# Tuning a nanobody against a bacterial phage associated protein

The target, a phage associated protein from bacteria: MENGQRNKRFPLEKRIFYLEHSGRYLMICALSDYSQNKHTVVMANFIYPDEKTDWRNLDDLFNELVLEELQASFMDWYPTVEEAINRHLEDFS

The starting binder, a 113-residue nanobody: DVQLQASGGGSVQAGGSLRLSCVASQNILEKSNNGWYRQVPGSQRERVALIKRENTYYAGSVEGRFTISRDNAKNSIYLQMNNLKPEDSAVYYCRALGLGDYWGQGTQVTVSS

Co-folded model of the target and the binder:
Amino acid sequence: MENGQRNKRFPLEKRIFYLEHSGRYLMICALSDYSQNKHTVVMANFIYPDEKTDWRNLDDLFNELVLEELQASFMDWYPTVEEAINRHLEDFS
Amino acid sequence: DVQLQASGGGSVQAGGSLRLSCVASQNILEKSNNGWYRQVPGSQRERVALIKRENTYYAGSVEGRFTISRDNAKNSIYLQMNNLKPEDSAVYYCRALGLGDYWGQGTQVTVSS
Repeated sequence: MENGQRNKRFPLEKRIFYLEHSGRYLMICALSDYSQNKHTVVMANFIYPDEKTDWRNLDDLFNELVLEELQASFMDWYPTVEEAINRHLEDFS
Repeated sequence: DVQLQASGGGSVQAGGSLRLSCVASQNILEKSNNGWYRQVPGSQRERVALIKRENTYYAGSVEGRFTISRDNAKNSIYLQMNNLKPEDSAVYYCRALGLGDYWGQGTQVTVSS
């Protein structure tokens, strides 16, 4: 499979990671820009197994933040998604 | 539970000034990106100002007129709004974004000619 050709066709990818953090699950929504080989964390939210999560609201917030970035850049981008995640946790833990 | 309380809205004539305040119930503003957003009924919310670490960002329509600031000792952020225009009329919301996404309930700003 030729990842470079696929990435030219689909340059932006939403990626979701679930991490155990401080005794809870943290859902991290990242965005990868393969055309520029850069990655960012758009949002992170705690998820609780016994609580109803408003998934539609989380989707709306993600899309709103992406649109804000496209209009006027404000996010920090990194060479790997792992770096983006680590920096986000360092900044906000 | 984290709660954000926005205040300081009101009615003012064009050219006037207002200062909005937002206080958090817990010490979370220092550990997040903080912003002010506004919304006119029937429209999407618009980011007006953002403070991220040492940097500030503004919408083009308010740059030079609005100033966002943070006072960590008071667990508060502010929006100083100068030279207000009728098109600045909206409900203004504060936001804290980091590990979680928290919004204030909003405060109405009305600017008349």

The site combines an acidic helical stretch (E64, E68, E69) carrying the nonpolar L61 and L65, a loop with F74 and D76, and strand residues (L26, V41 to F46) near H88 and F92. The nanobody meets it with framework residues and its binding loops, the CDRs. Numbering is sequential along each chain, not by antibody convention.

All structures and binding outcomes here are computed predictions, not assay results. Each mutant is built on the best design so far, called the reference, and compared with it.

## 1. K31M + S32I + G98R

This mutant is predicted to perform worse than the reference. Originally, CDR1 residues K31 and S32 graze target F92, while the backbone of G98 in CDR3 hydrogen-bonds to target H88. Arginine may crowd that spot, but the mutant cannot be placed reliably enough to tell.

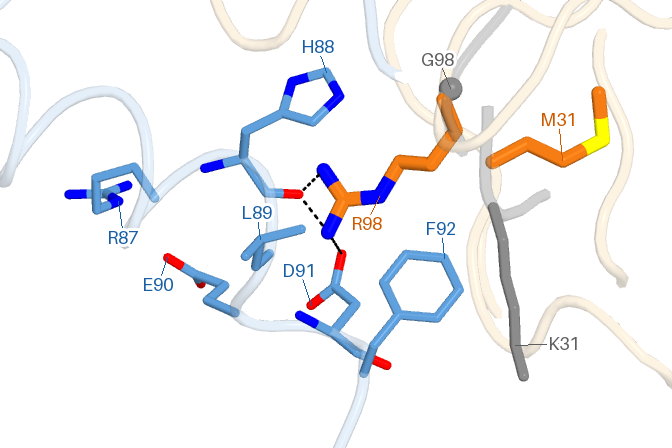
G98R and K31M near target H88, D91 and F92, with old side chains gray, new ones orange and target residues blue. These views use one predicted model apiece and draw its polar contacts as dashes; the description keeps to bonds found in a majority of the models.

## 2. L97S + G98I + L99N

These CDR3 replacements are unfavorable for predicted binding. Binder L97 rests against target L65, and L99 nestles among target L26, F46 and F92. No dependable pose emerges. Polar serine and asparagine plausibly suit those oily surfaces poorly, though losing G98 could also matter.

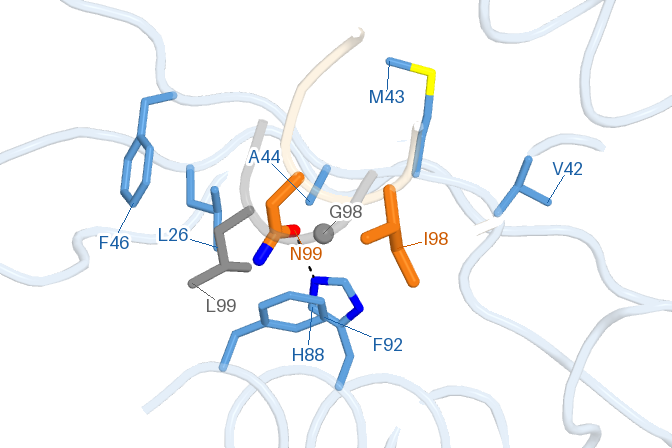
L99N and G98I near target L26, F46, H88 and F92.

## 3. S32V + L99V

The modelled interaction loses strength against the reference. Valine keeps binder position 99 nonpolar but shortens its reach toward target L26, F46 and F92, while position 32 loses a hydroxyl beside F92. The new placement is uncertain, so contacts cannot explain the loss.

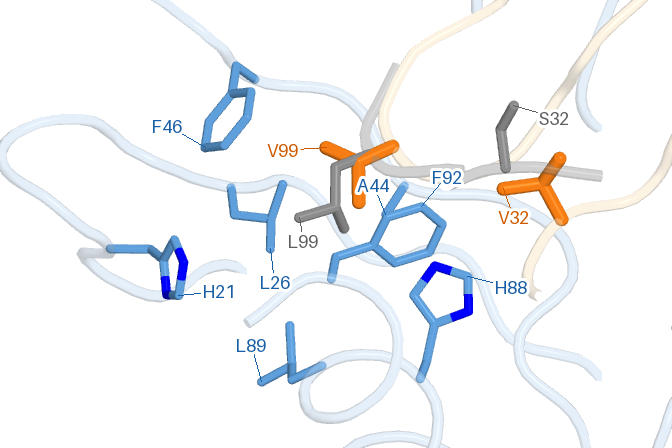
L99V and S32V near target L26, F46 and F92.

## 4. R53I + L99V

Let's talk about R53I + L99V. It badly hurts predicted binding. R53 in CDR2 forms salt bridges with target D76 and D91, which isoleucine cannot do. Losing that attraction while shortening L99 is a plausible cause, although there is no trustworthy pose to check.

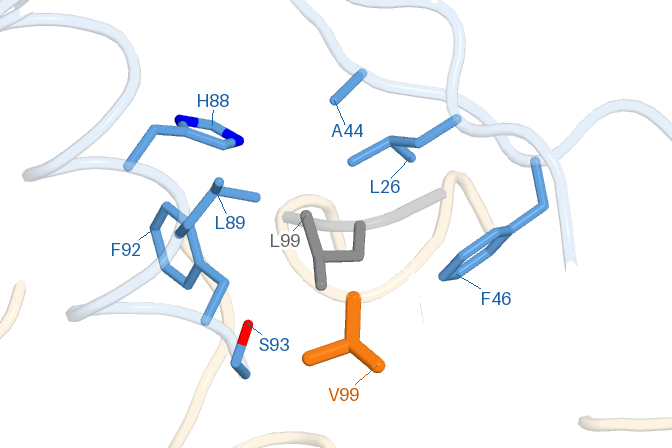
L99V, laid onto the earlier design's pose, near target L26, F46 and F92.

## 5. R53A + G98E

Against the target, this mutant is computed to perform far worse than the reference. Alanine removes the charge that pairs with target D76 and D91, and glutamate replaces the glycine beside target H88. The pose is unresolved, but a more negative binder may suit this acidic site poorly.

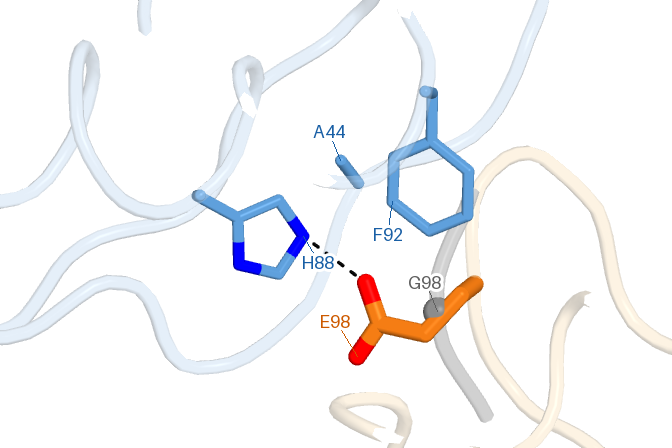
G98E near target A44, H88 and F92.

## 6. L97R + L99V

This pair is favorable for predicted binding and becomes the reference. Binder R97 still lies against target L65, adding salt bridges to E68 and E69 and a hydrogen bond to the V42 backbone. Arginine offers both a nonpolar stem and a charged tip, which likely suits this mixed surface, though neither replacement is tested alone.

Binder V99 keeps leucine's nonpolar partners. Elsewhere, binder K31 gains a salt bridge to target D91, while binder R47 and Y57 leave target F74.

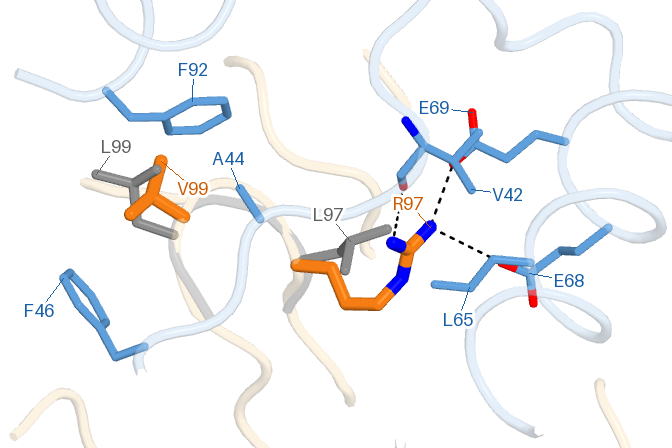
L99V and L97R near target V42, F46, L65, E68, E69 and F92.

## 7. T56F + G100L

The predicted interaction loses much of its strength. In the reference, T56 in CDR2 only brushes target F74, and G100 in CDR3 makes a backbone-to-backbone hydrogen bond with target A44. Both replacements add bulk, but with no reliable pose, the cause stays open.

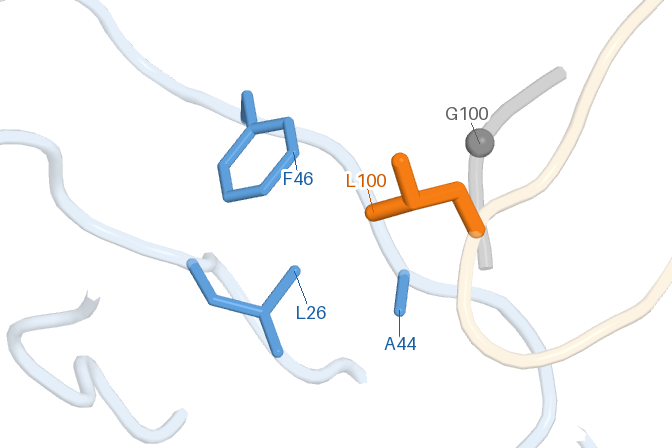
G100L near target L26, A44 and F46.

## 8. L50M + Y57N

Let's talk about L50M + Y57N. It helps predicted binding, and both CDR2 replacements join the reference. Flexible methionine touches target E68 and F74, as leucine does. The smaller N57 keeps tyrosine's contact with target A72 but gives up Q71. Some polar links also disappear, including binder K52's salt bridge to target E69, so the contacts do not readily explain the gain.

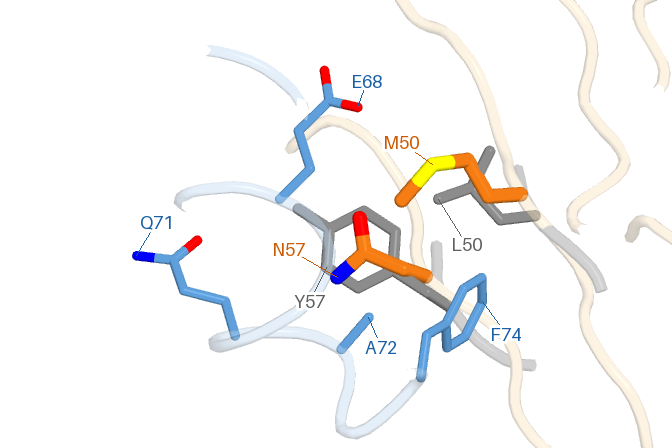
L50M and Y57N near target E68, Q71, A72 and F74.

## 9. R97L + V99L + G100L

This mutant is predicted to perform worse than the reference. Binder L97 keeps target L65 but loses arginine's links to V42 and E69. L99 lets go of target L26, and L100 trades the backbone bond with target A44 for contact with N45. The added nonpolar bulk apparently fails to repay the lost polar bonds.

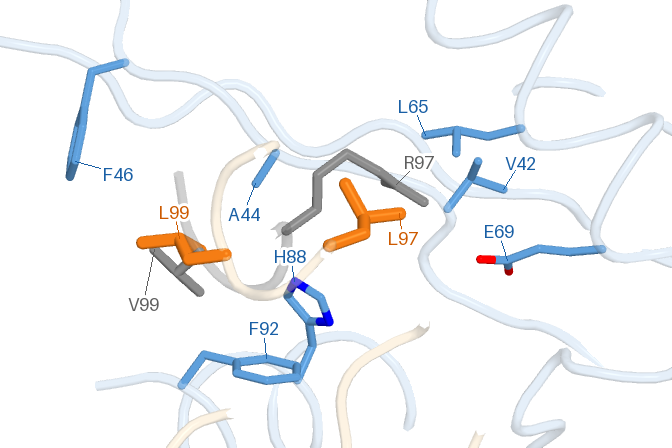
V99L and R97L near target V42, F46, L65, E69 and F92.

## 10. V99L + G100L

This pair is unfavorable for modelled binding, even with R97 retained. Of target L26, F46 and F92, binder position 99 now holds only F92. L100 leans on target N45 and F46 but lacks glycine's bond to A44. The adjacent leucines may seat the loop less well in this setting.

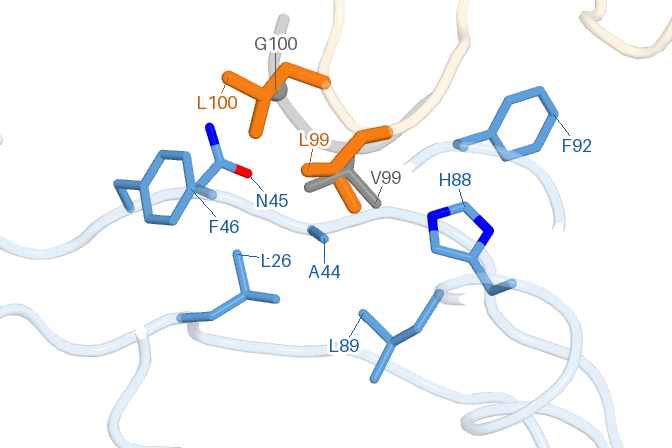
V99L and G100L near target L26, A44, N45, F46 and F92.

## 11. R95I + R97F + V99M

The computed interaction weakens sharply against the reference. Binder position 95 loses its faint touch on target L61. F97 covers target L61 and L65 but cannot reproduce arginine's bonds to V42 and E69, while M99 keeps valine's partners. The pose shifts, and binder K31 loses target D91 and F92. Removing positive charge beside the acidic helix may contribute.

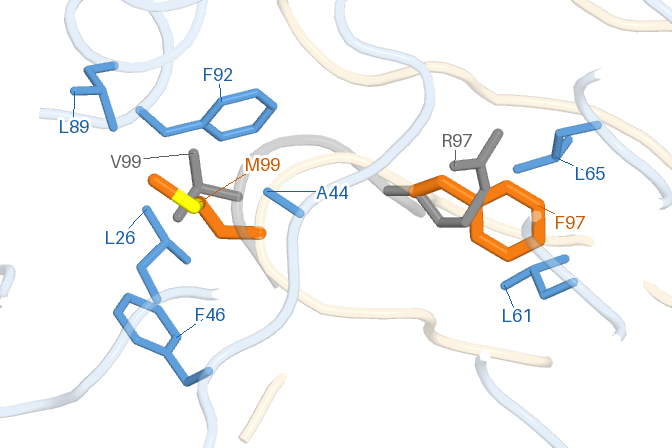
V99M and R97F near target L26, F46, L61, L65 and F92.

## 12. R97L + D101V

Let's talk about R97L + D101V. It leaves predicted binding about the same, so the reference stays. Binder position 97 again loses its links to target V42 and E69. Where D101 only skims target N45 and L61, V101 sits against both, and its backbone hydrogen-bonds to N45 and takes over the A44 bond from binder G100. Gains and losses may cancel.

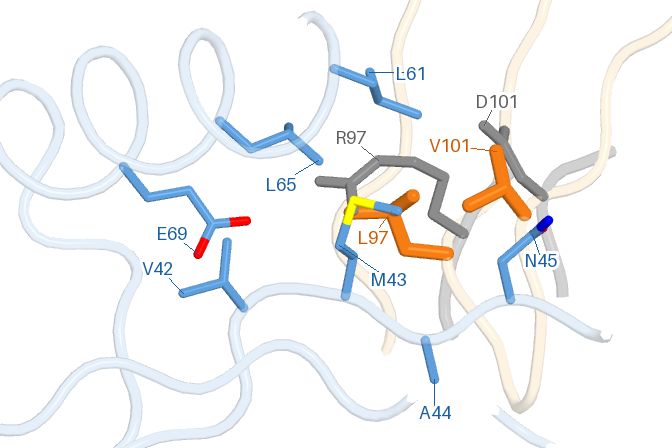
R97L and D101V near target V42, A44, N45, L61, L65 and E69.

## 13. N33S + M50L + V99P

This mutant is expected to perform far worse than the reference. In CDR1, S33 keeps the hydrogen bond to target E69 but loses F74, while binder L50 loses target E68. P99 retains only target F92, and neighboring G100 no longer bonds to target A44. Proline's rigid ring may distort CDR3, though its effect is not isolated.

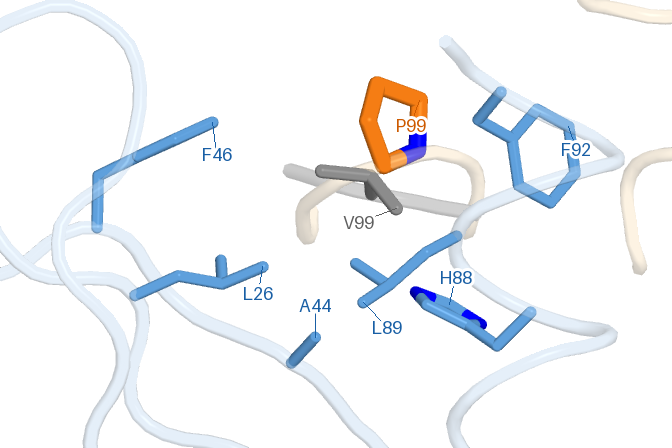
V99P near target L26, A44, F46 and F92.

## 14. R97L + G100L

This pair is strongly unfavorable for predicted binding. The bonds to target V42, E69 and A44 disappear, and binder L100 contacts target F46 while V99 loses it. Mutant 9 differs only in having L99 and suffers less, suggesting that leucine suits position 99 better than valine in this background.

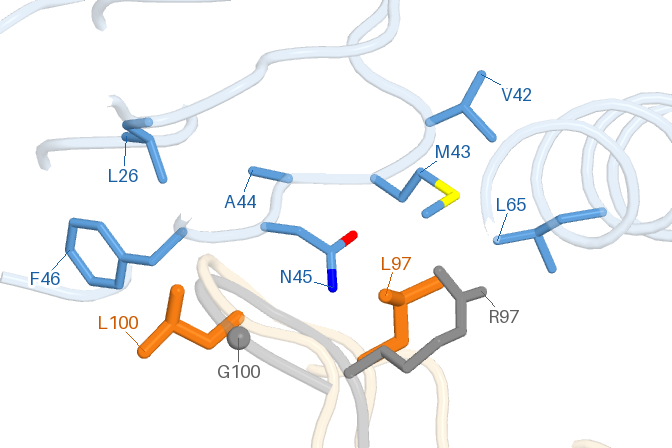
R97L and G100L near target V42, A44, F46 and L65.

## 15. G98S + G100H + Y102N

The modelled interaction loses strength against the reference. Binder S98 touches target F92 but drops the backbone bond to H88. H100 only skirts target A44, N45 and F46, without glycine's backbone bond, and N102 loses tyrosine's light contact with F46. Fresh salt bridges, from binder K52 to target E69 and binder R95 to target E64, apparently do not compensate.

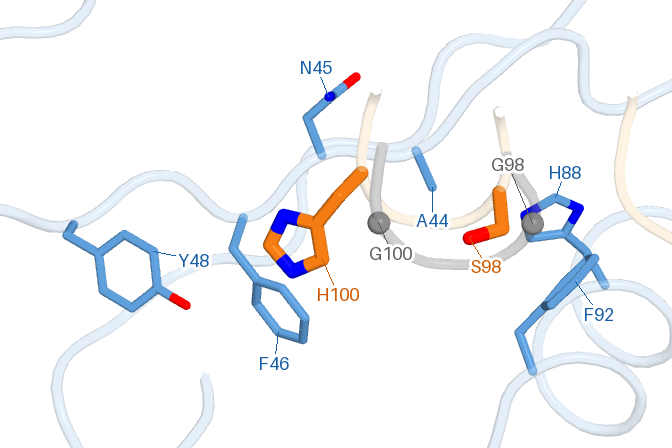
G98S and G100H near target A44, N45, F46, H88 and F92.

## 16. V99L + G100L + D101V

Let's talk about V99L + G100L + D101V. It helps predicted binding and becomes the reference. Binder L99 gives up target L26 and F46, keeps F92 and bonds through its backbone to H88. L100 swaps glycine's backbone bond for a seat along target A44, N45 and F46, and V101 settles against target L61. Binder R95 gains a salt bridge to target E68, although R97 loses its bond to target V42.

Only D101V separates this from mutant 10, so it turns a predicted loss into a gain here. Valine probably suits the nonpolar L61 better than charged aspartate does.

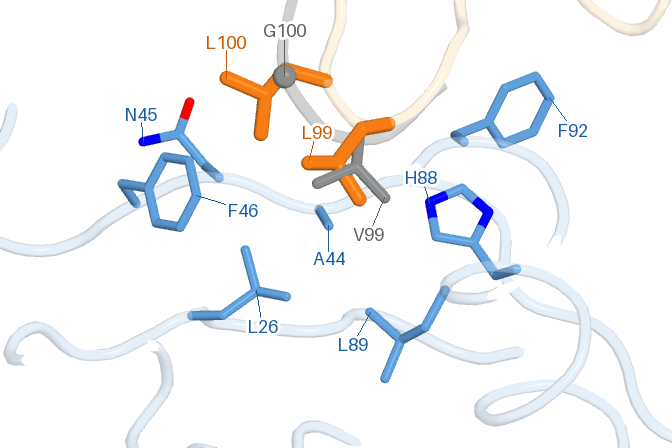
V99L and G100L near target A44, N45, F46, H88 and F92.

## 17. N55F + L99H

Against the target, this mutant is predicted to perform far worse than the reference. F55 in CDR2 touches target F74, as asparagine does. Binder H99 keeps leucine's contacts and also rests against target H88. These local contacts hardly explain the drop. The cost may lie elsewhere: binder K31 loses its salt bridge to target D91, and R97 exchanges a hydrogen bond with target H88 for one with V42.

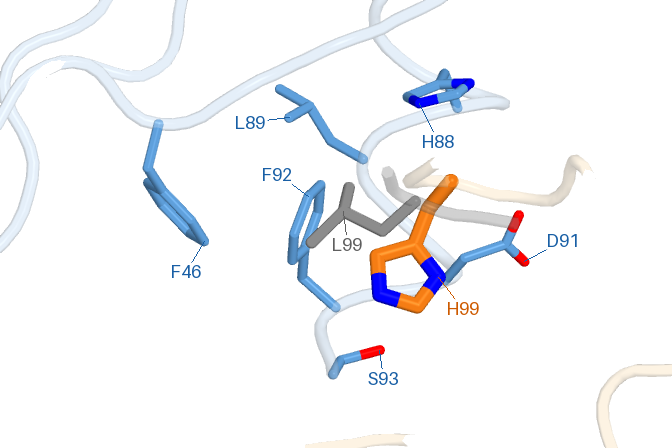
L99H near target H88, D91 and F92.

## The resulting design

The best design is mutant 16: DVQLQASGGGSVQAGGSLRLSCVASQNILEKSNNGWYRQVPGSQRERVAMIKRENTNYAGSVEGRFTISRDNAKNSIYLQMNNLKPEDSAVYYCRARGLLVYWGQGTQVTVSS

It carries L50M + Y57N + L97R + G100L + D101V, with position 99 back at its original leucine. Its predicted binding is far better than the starting design's, and its interface is modelled with confidence.

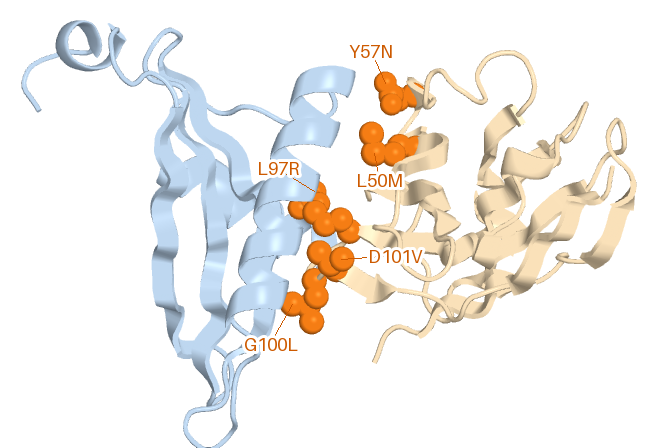
The whole final complex, with the target pale blue, the binder pale orange and side chains that differ from the start as orange spheres.

## What this target wants from a binder

The predictions favor a CDR3 that is positively charged and then nonpolar. Binder R95 pairs with target E68, and R97 lies on target L65 while hydrogen-bonding to H88. Binder L99 then covers target F92, L100 the target strand from A44 to F46, and V101 target L61. These choices depend on each other: G100L appears in an improvement only alongside L99 and V101.

Around that core, the favored design matches target acids with basic or polar side chains: binder K31 with D91, K52 and R53 with D76, N33 with E69, and Y37 with E68. Binder M50, N55 and N57 gather around target F74.

The predictions disfavor combinations that put a polar residue or proline at binder position 99, replace G98 or R53, or add phenylalanine at 55 or 56. Removing R97 at best breaks even. These replacements all come with others, so they are best read as cautions about combinations.